Scientist: The target is the bacterial 3-deoxy-D-manno-octulosonate 8-phosphate phosphatase KdsC: MYNGLTERARAIRMVITDCDGVLTDNGVYYGAEGEILKRFSIRDGMGVERLRTLAGIATGIVTGEQSPSIRRRAEKLGIEECHLGISDKAAVLQSIACRRTLPLAAIAYIGDDINDLGAMSLAGLCACPTDALPEVKNRADFICTQAGGHGAFREFAELILAAHIKS

The starting nanobody is: QVQLVESGGGLVQAGGSLRLSCAASGITVSDFNMAWYRQDPGKQRALVARITPEGYLRYDDSVKGRFTISRDNAKNTVHLQMNSLKPEDTAVYYCNAAAFRLLEEYWGQGTQVTVSS

Predicted complex (target, then binder):
């Protein structure tokens, strides 16, 4: 059995993403009461939809953030695995795999910062946006050409989808 | 047609060094994720080292500090310098070229590395 990048992409049955720096541009809007808003890309939302409808691939979010806007976005997109306030993303990735009876080889992960490296090391396929930290780019199987919050998730989703369709 | 031809394998004593080479034709190595994989008998192929078109490097933890992947764009070749070799490095080593965005992936036929104690 060959374990190259294309073969690993074909094995993916679930995509887990960080939120800030992947689904967002790491920008936060603060007012007097604290964080007000996060901005999400509509293109990334279509990536979630296309993975689900064309390949039966679910999407999940794992983030250290507690922001209510993340939960609302996940609800809008039909994302059932929405894990907020997480300090150990690798542990949550393993828990998701166990509950869904998936090998870690069937899980893709996209992250942008040092706290993603543990989860990236466990996933069967890992990626990062073009504006991820250099250490994260070294670990990634695929470095997106798009930045976080500007289509990076969608780019990764489409590459996984293409591997499932072309096979 | 695309070909990846490995060379430089062989028998070496523990603590020694080898330099593997992968000569590519039909592709330009600087456009591909170039990698070395190895396969122990009865096991799946495992990534050893990878270099992206942008120059980002990845190594398996077991070879960090001992192995170095490099690319020579002028000669369209990729190398794996293997130092401080251990018996557990014994495997067939494969050159891999992947342009994931284009769903192109190519493999060499492999070269045997045997490290005696």
């Amino acid at each position: 059995m060959y374990n190259g990048l294309t073969e690993r992409a074909r094995a993916i049955r679930m995509v887990i993403t960080d939120c800030d720096g992947v689904l967002t541009d790491n920008g936060v809007y603060y007012g007097a009461e604290g964080e007000i808003l996060k901005r999400f890309s509509i293109r990334d939302g279509m990536g979630v939809e296309r993975l689900r409808t064309l390949a039966g691939i679910a999407t999940g979010i794992v983030t250290g953030e507690q922001s209510p806007s993340i939960r609302r976005r996940a609800e809008k997109l039909g994302i059932e695995e929405c894990h907020l306030g997480i300090s150990d993303k690798a542990a949550v990735l393993q828990s998701i795999a166990c509950r869904r009876t998936l090998p870690l080889a069937a899980i893709a992960y996209i992250g942008d910062d040092i706290n993603d490296l543990g989860a990236m090391s466990l996933a069967g396929l890992c990626a990062c946006p073009t504006d991820a930290l250099p250490e994260v780019k070294n670990r990634a199987d695929f470095i997106c050409t798009q930045a976080g919050g500007h289509g990076a998730f969608r780019e990764f989703a489409e590459l996984i989808l293409a591997a499932h369709i072309k096979s | 047609q695309v070909q990846l031809v490995e060379s430089g394998g062989g028998l070496v004593q523990a603590g020694g060094s080898l330099r593997l080479s992968c000569a590519a034709s039909g592709i330009t190595v600087s456009d591909f994720n170039m990698a070395w994989y190895r396969q122990d008998p009865g096991k799946q192929r495992a990534l050893v080292a990878r270099i992206t078109p942008e120059g980002y490097l990845r190594y398996d933890d077991s070879v960090k500090g001992r192995f170095t992947i490099s690319r020579d764009n002028a000669k369209n070749t990729v190398h794996l310098q293997m130092n401080s070799l251990k018996p557990e490095d014994t495997a067939v080593y494969y050159c891999n070229a992947a342009a994931f965005r284009l769903l192109e992936e190519y493999w060499g036929q492999g070269t045997q590395v045997t490290v005696s104690s």

With each chain numbered sequentially, how does the nanobody sit?

Colleague: All structures and outcomes here are computed predictions, not measurements. In CDR2, R50, Y56, L57 and R58 engage the target's K137 to I143 stretch. In CDR3, F100 and R101 lie against a hydrophobic patch around target F142 and L159, while L103 rests on the C-terminal helix. Binder E105 and framework residues Q44, R45 and W107 meet the target's N-terminal segment.

Scientist: What does the first step, L57->E + E105->R, do?

Colleague: It is predicted to bind far worse, and no reliable pose emerges. E105 hydrogen-bonds to target T6 and the backbone of L5 and T6. A carboxylate suits the exposed amides at the start of a helix, so arginine probably fits badly, though L57->E may contribute.

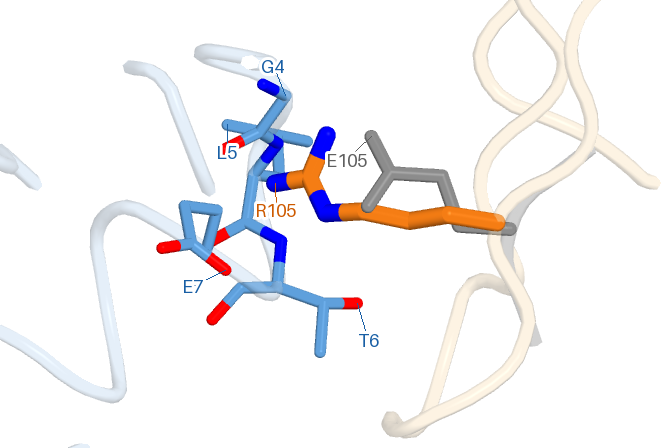
E105->R overlaid on the reference pose near target L5 and T6, with the old side chain gray, the new orange and target residues blue. The close-ups each come from a single predicted structure, whose polar contacts are dashed; the discussion ignores those that don't recur across predictions.

Scientist: And Y56->I + R58->D?

Colleague: That is computed to be strongly unfavorable, with no dependable placement. The tyrosine covers target K137, N138 and I143, and the arginine forms a salt bridge with target D141, which aspartate would likely repel.

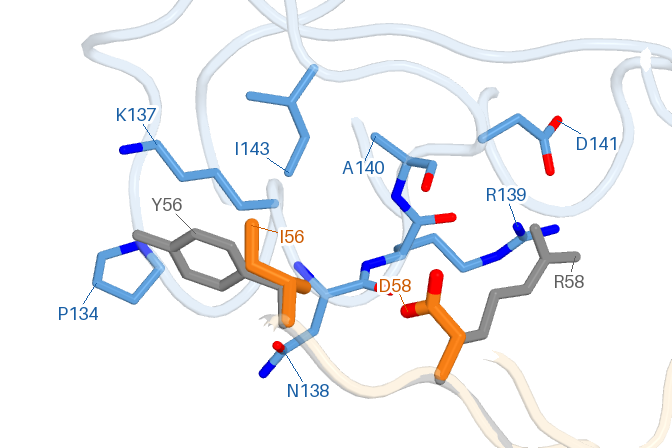
Y56->I + R58->D overlaid on the reference pose near target K137, R139 and D141.

Scientist: What about R50->D + L103->M?

Colleague: It is a poorer predicted binder. R50's hydrogen bonds to the target backbone at N138 and A140 disappear, as does L57's to N138. Methionine keeps target A162 and A163 but trades K166 for T6. The lost bonds seem the likelier cause.

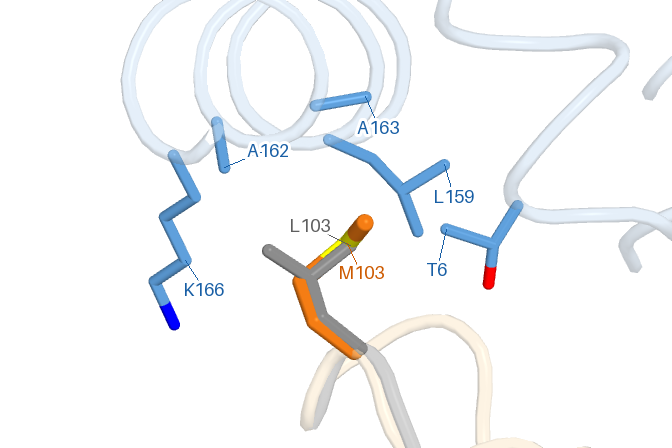
L103->M beside target T6, A162, A163 and K166.

Scientist: How does T52->I + R58->N fare?

Colleague: It is predicted to bind much more weakly, and its pose is uncertain. T52 only grazes target I143, so I suspect the loss of R58's reach and charge at target R139 and D141.

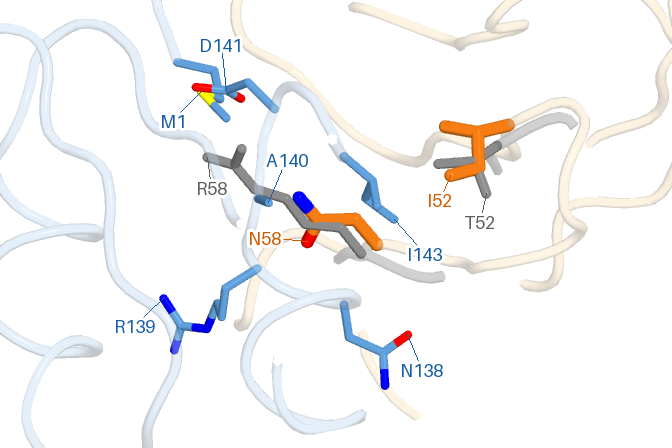
T52->I + R58->N near target R139, D141 and I143.

Scientist: And F100->L + R101->A?

Colleague: The predicted effect is strongly positive, and this becomes the reference. Leucine keeps target L5, F142 and L159, leaves A9 and L125, and adds T6. Alanine only brushes the patch and gives up the salt bridge to target E155. Smaller side chains may settle more comfortably here, but this step cannot divide the credit.

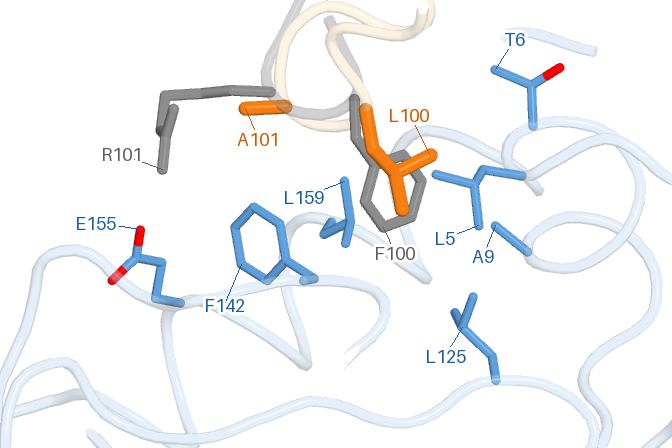
F100->L + R101->A near target L5, F142, E155 and L159.

Scientist: What follows from L100->A + E105->R?

Colleague: Predicted binding is far worse, without a credible pose. Alanine probably underfills the hydrophobic patch, while arginine again removes the carboxylate that bonds to target L5 and T6.

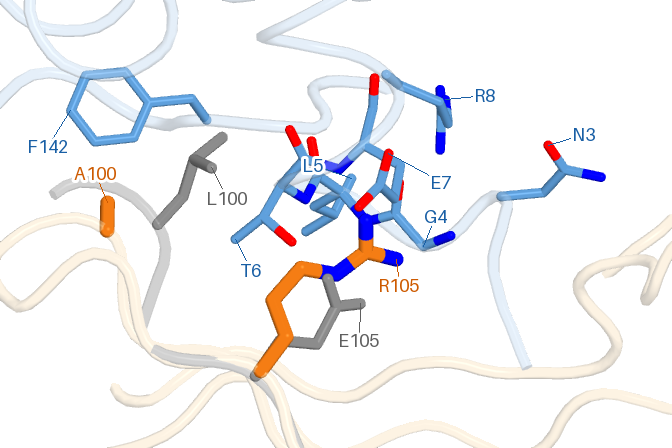
L100->A + E105->R overlaid on the reference pose near target L5, T6 and F142.

Scientist: How about L100->E + L103->F?

Colleague: This is a much poorer predicted binder. Glutamate retains target F142 but loses L5, T6 and L159, and its charge near target E155 is probably costly. Phenylalanine touches target A162 and K166 but misses A163.

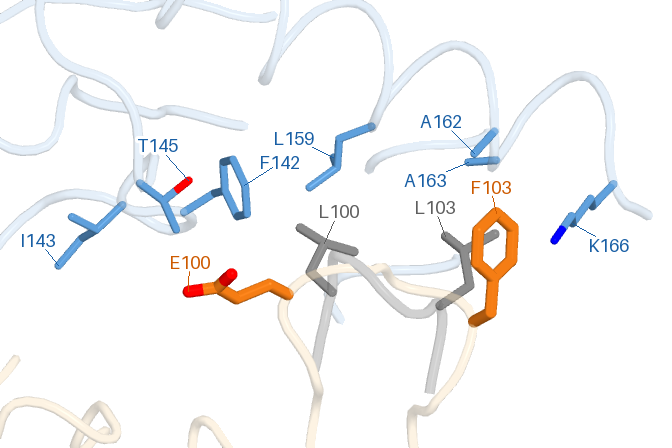
L100->E + L103->F near target F142, L159, A162 and K166.

Scientist: And R58->E + L103->F?

Colleague: The predicted effect is strongly negative. With no trustworthy pose, I can only infer that reversing the charge opposite target D141 hurts. The share due to replacing the helix-contacting leucine is unclear.

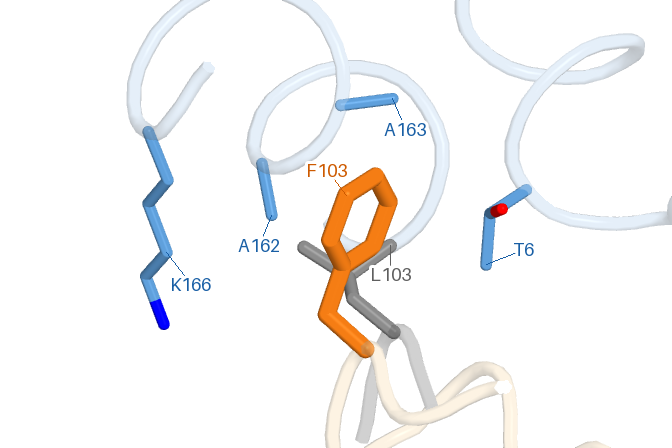
L103->F beside target A162, A163 and K166.

Scientist: What does Y56->R + A101->S give?

Colleague: It is predicted to bind far more weakly. Arginine hydrogen-bonds to target N138 but loses P134 and I143 and brings positive charge beside K137. Binder L57's backbone bond also goes. Serine, like alanine, makes little contact, which points toward position 56.

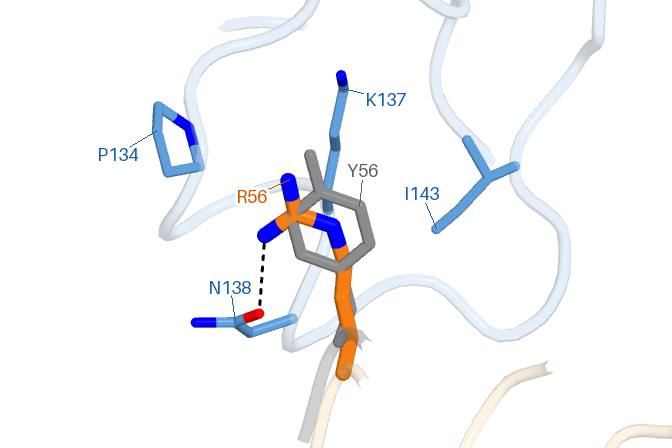
Y56->R among target P134, K137, N138 and I143.

Scientist: And E54->Q + E104->L?

Colleague: This pair is predicted to bind better and is carried forward into the reference. Before and after, position 54 only skims target I143 and position 104 target T6, so contacts do not explain the gain.

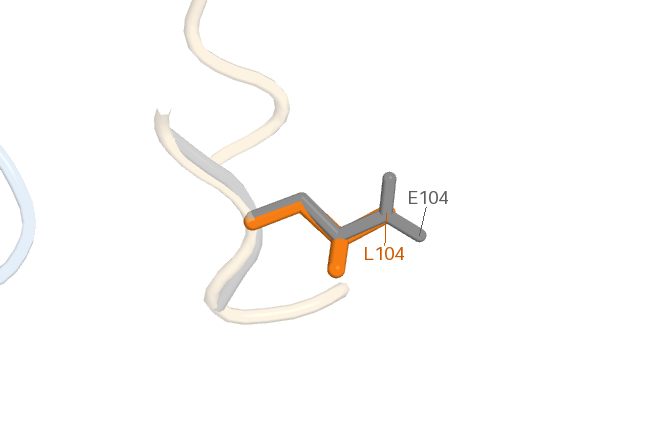
E104->L, with no target residue close enough to draw.

Scientist: What happens with Y56->G + R58->Y?

Colleague: It is computed to be highly unfavorable. Glycine gives up the ring's packing, and the new tyrosine touches target M1 and R139 without the salt bridge to D141. Framework A46 and L47 gain contacts at the target's N-terminus, apparently too little to compensate.

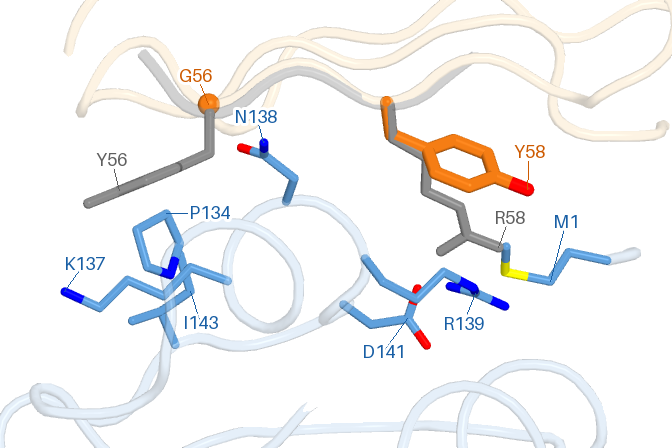
Y56->G + R58->Y near target M1, N138, R139 and D141.

Scientist: And Y56->F + L57->F?

Colleague: Predicted binding is about the same, so the reference stays. F56 covers target P134, K137, N138 and I143 just as tyrosine does, suggesting the ring matters more than the hydroxyl. Position 57 bonds to target N138 through its backbone, which phenylalanine preserves.

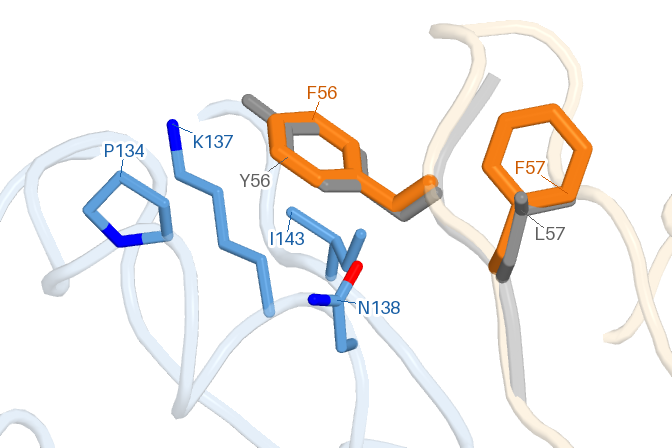
Y56->F + L57->F near target P134, K137, N138 and I143.

Scientist: How does Y56->Q + L103->I compare?

Colleague: It is a far poorer predicted binder. Isoleucine keeps leucine's partners. Glutamine hydrogen-bonds to target N138 but stops packing against it and P134, and binder L57 loses its backbone bond. The missing ring is the likelier problem.

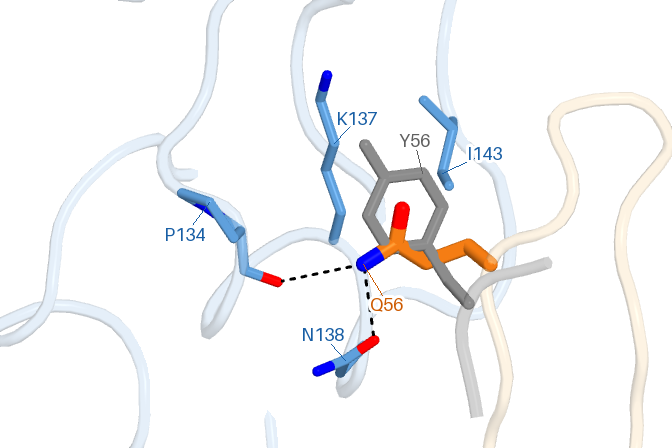
Y56->Q among target P134, K137, N138 and I143.

Scientist: What about R50->P + R58->K?

Colleague: The pair is predicted to bind much worse. Proline cannot donate R50's hydrogen bonds, and lysine, though positive, loses target D141 and scarcely reaches N138 and R139. Arginine's longer, forked side chain may matter, or proline may distort CDR2.

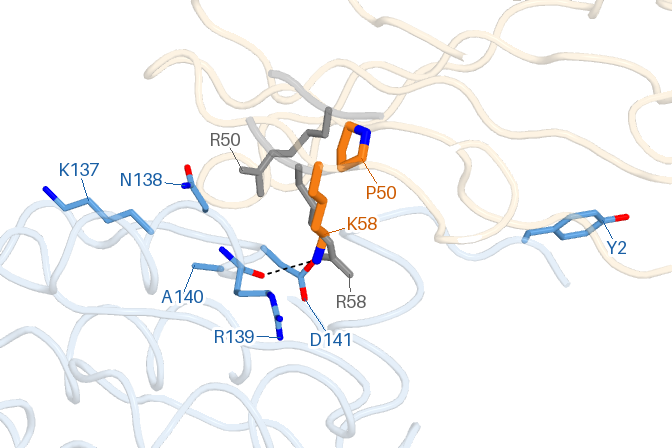
R50->P + R58->K near target N138, R139, A140 and D141.

Scientist: And L100->F + E105->D?

Colleague: Here the predicted effect is large and negative. Phenylalanine regains target A9 and L125, but binder A101 loses its hold on target F142. The shorter aspartate still bonds to target T6 but no longer to the L5 backbone. Either extra bulk or reduced reach could be responsible.

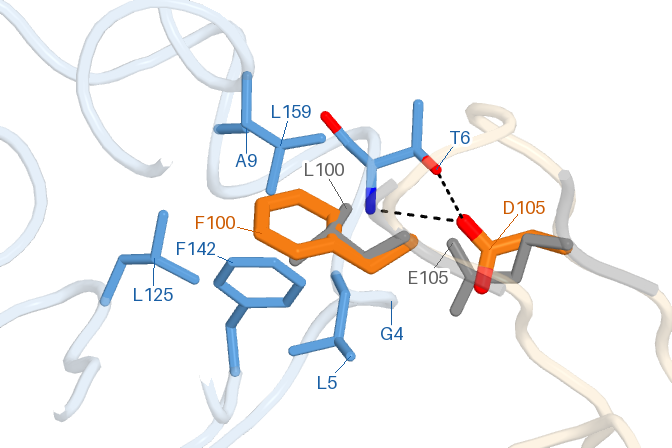
L100->F + E105->D near target L5, T6, A9 and F142.

Scientist: What does R50->M + R58->E do?

Colleague: It is computed to be very unfavorable. Methionine loses the bonds to the target backbone. Glutamate gains a salt bridge with target R139 but sits near the like-charged D141, and the new pairing seems unable to offset the losses.

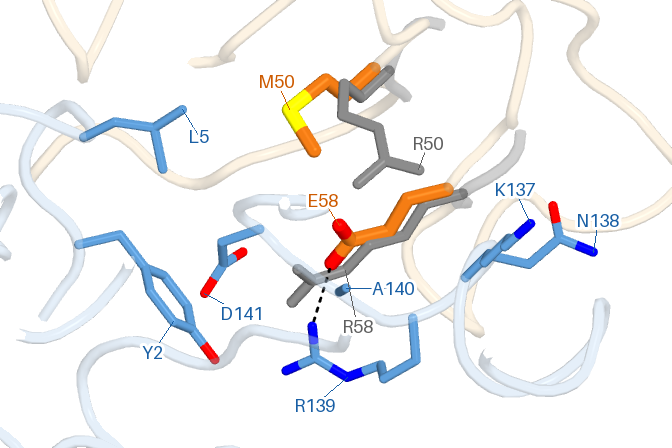
R50->M + R58->E near target N138, R139, A140 and D141.

Scientist: Which design comes out best overall?

Colleague: The one carrying E54->Q + F100->L + R101->A + E104->L. It has a confidently modelled interface and is predicted to bind far more tightly than the start: QVQLVESGGGLVQAGGSLRLSCAASGITVSDFNMAWYRQDPGKQRALVARITPQGYLRYDDSVKGRFTISRDNAKNTVHLQMNSLKPEDTAVYYCNAAALALLLEYWGQGTQVTVSS

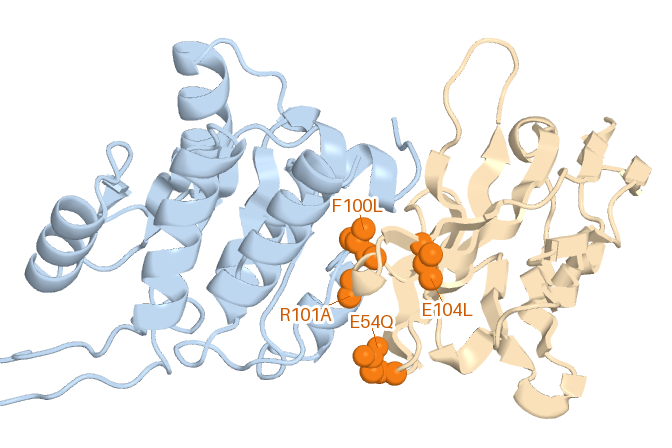
The final complex, with the target pale blue, the binder pale orange and side chains that differ from the start as orange spheres.

Scientist: So what does this target want from a binder?

Colleague: In CDR2, the predictions favor arginine at 50 for the target's backbone carbonyls, arginine at 58 for target D141, and an aromatic ring at 56, with the backbone of 57 bonded to target N138. In CDR3, they favor leucine at 100 with a small neighbor at 101 on the hydrophobic patch, leucine at 103 against the C-terminal helix, and glutamate at 105 reaching target L5 and T6. Uncharged residues at 54 and 104 are favored together, for unclear reasons.

They argue against acids at binder positions 50, 58 and 100, arginine at 56 or 105, and losing the ring at 56. Because the substitutions all come in pairs, each single-position preference remains an inference.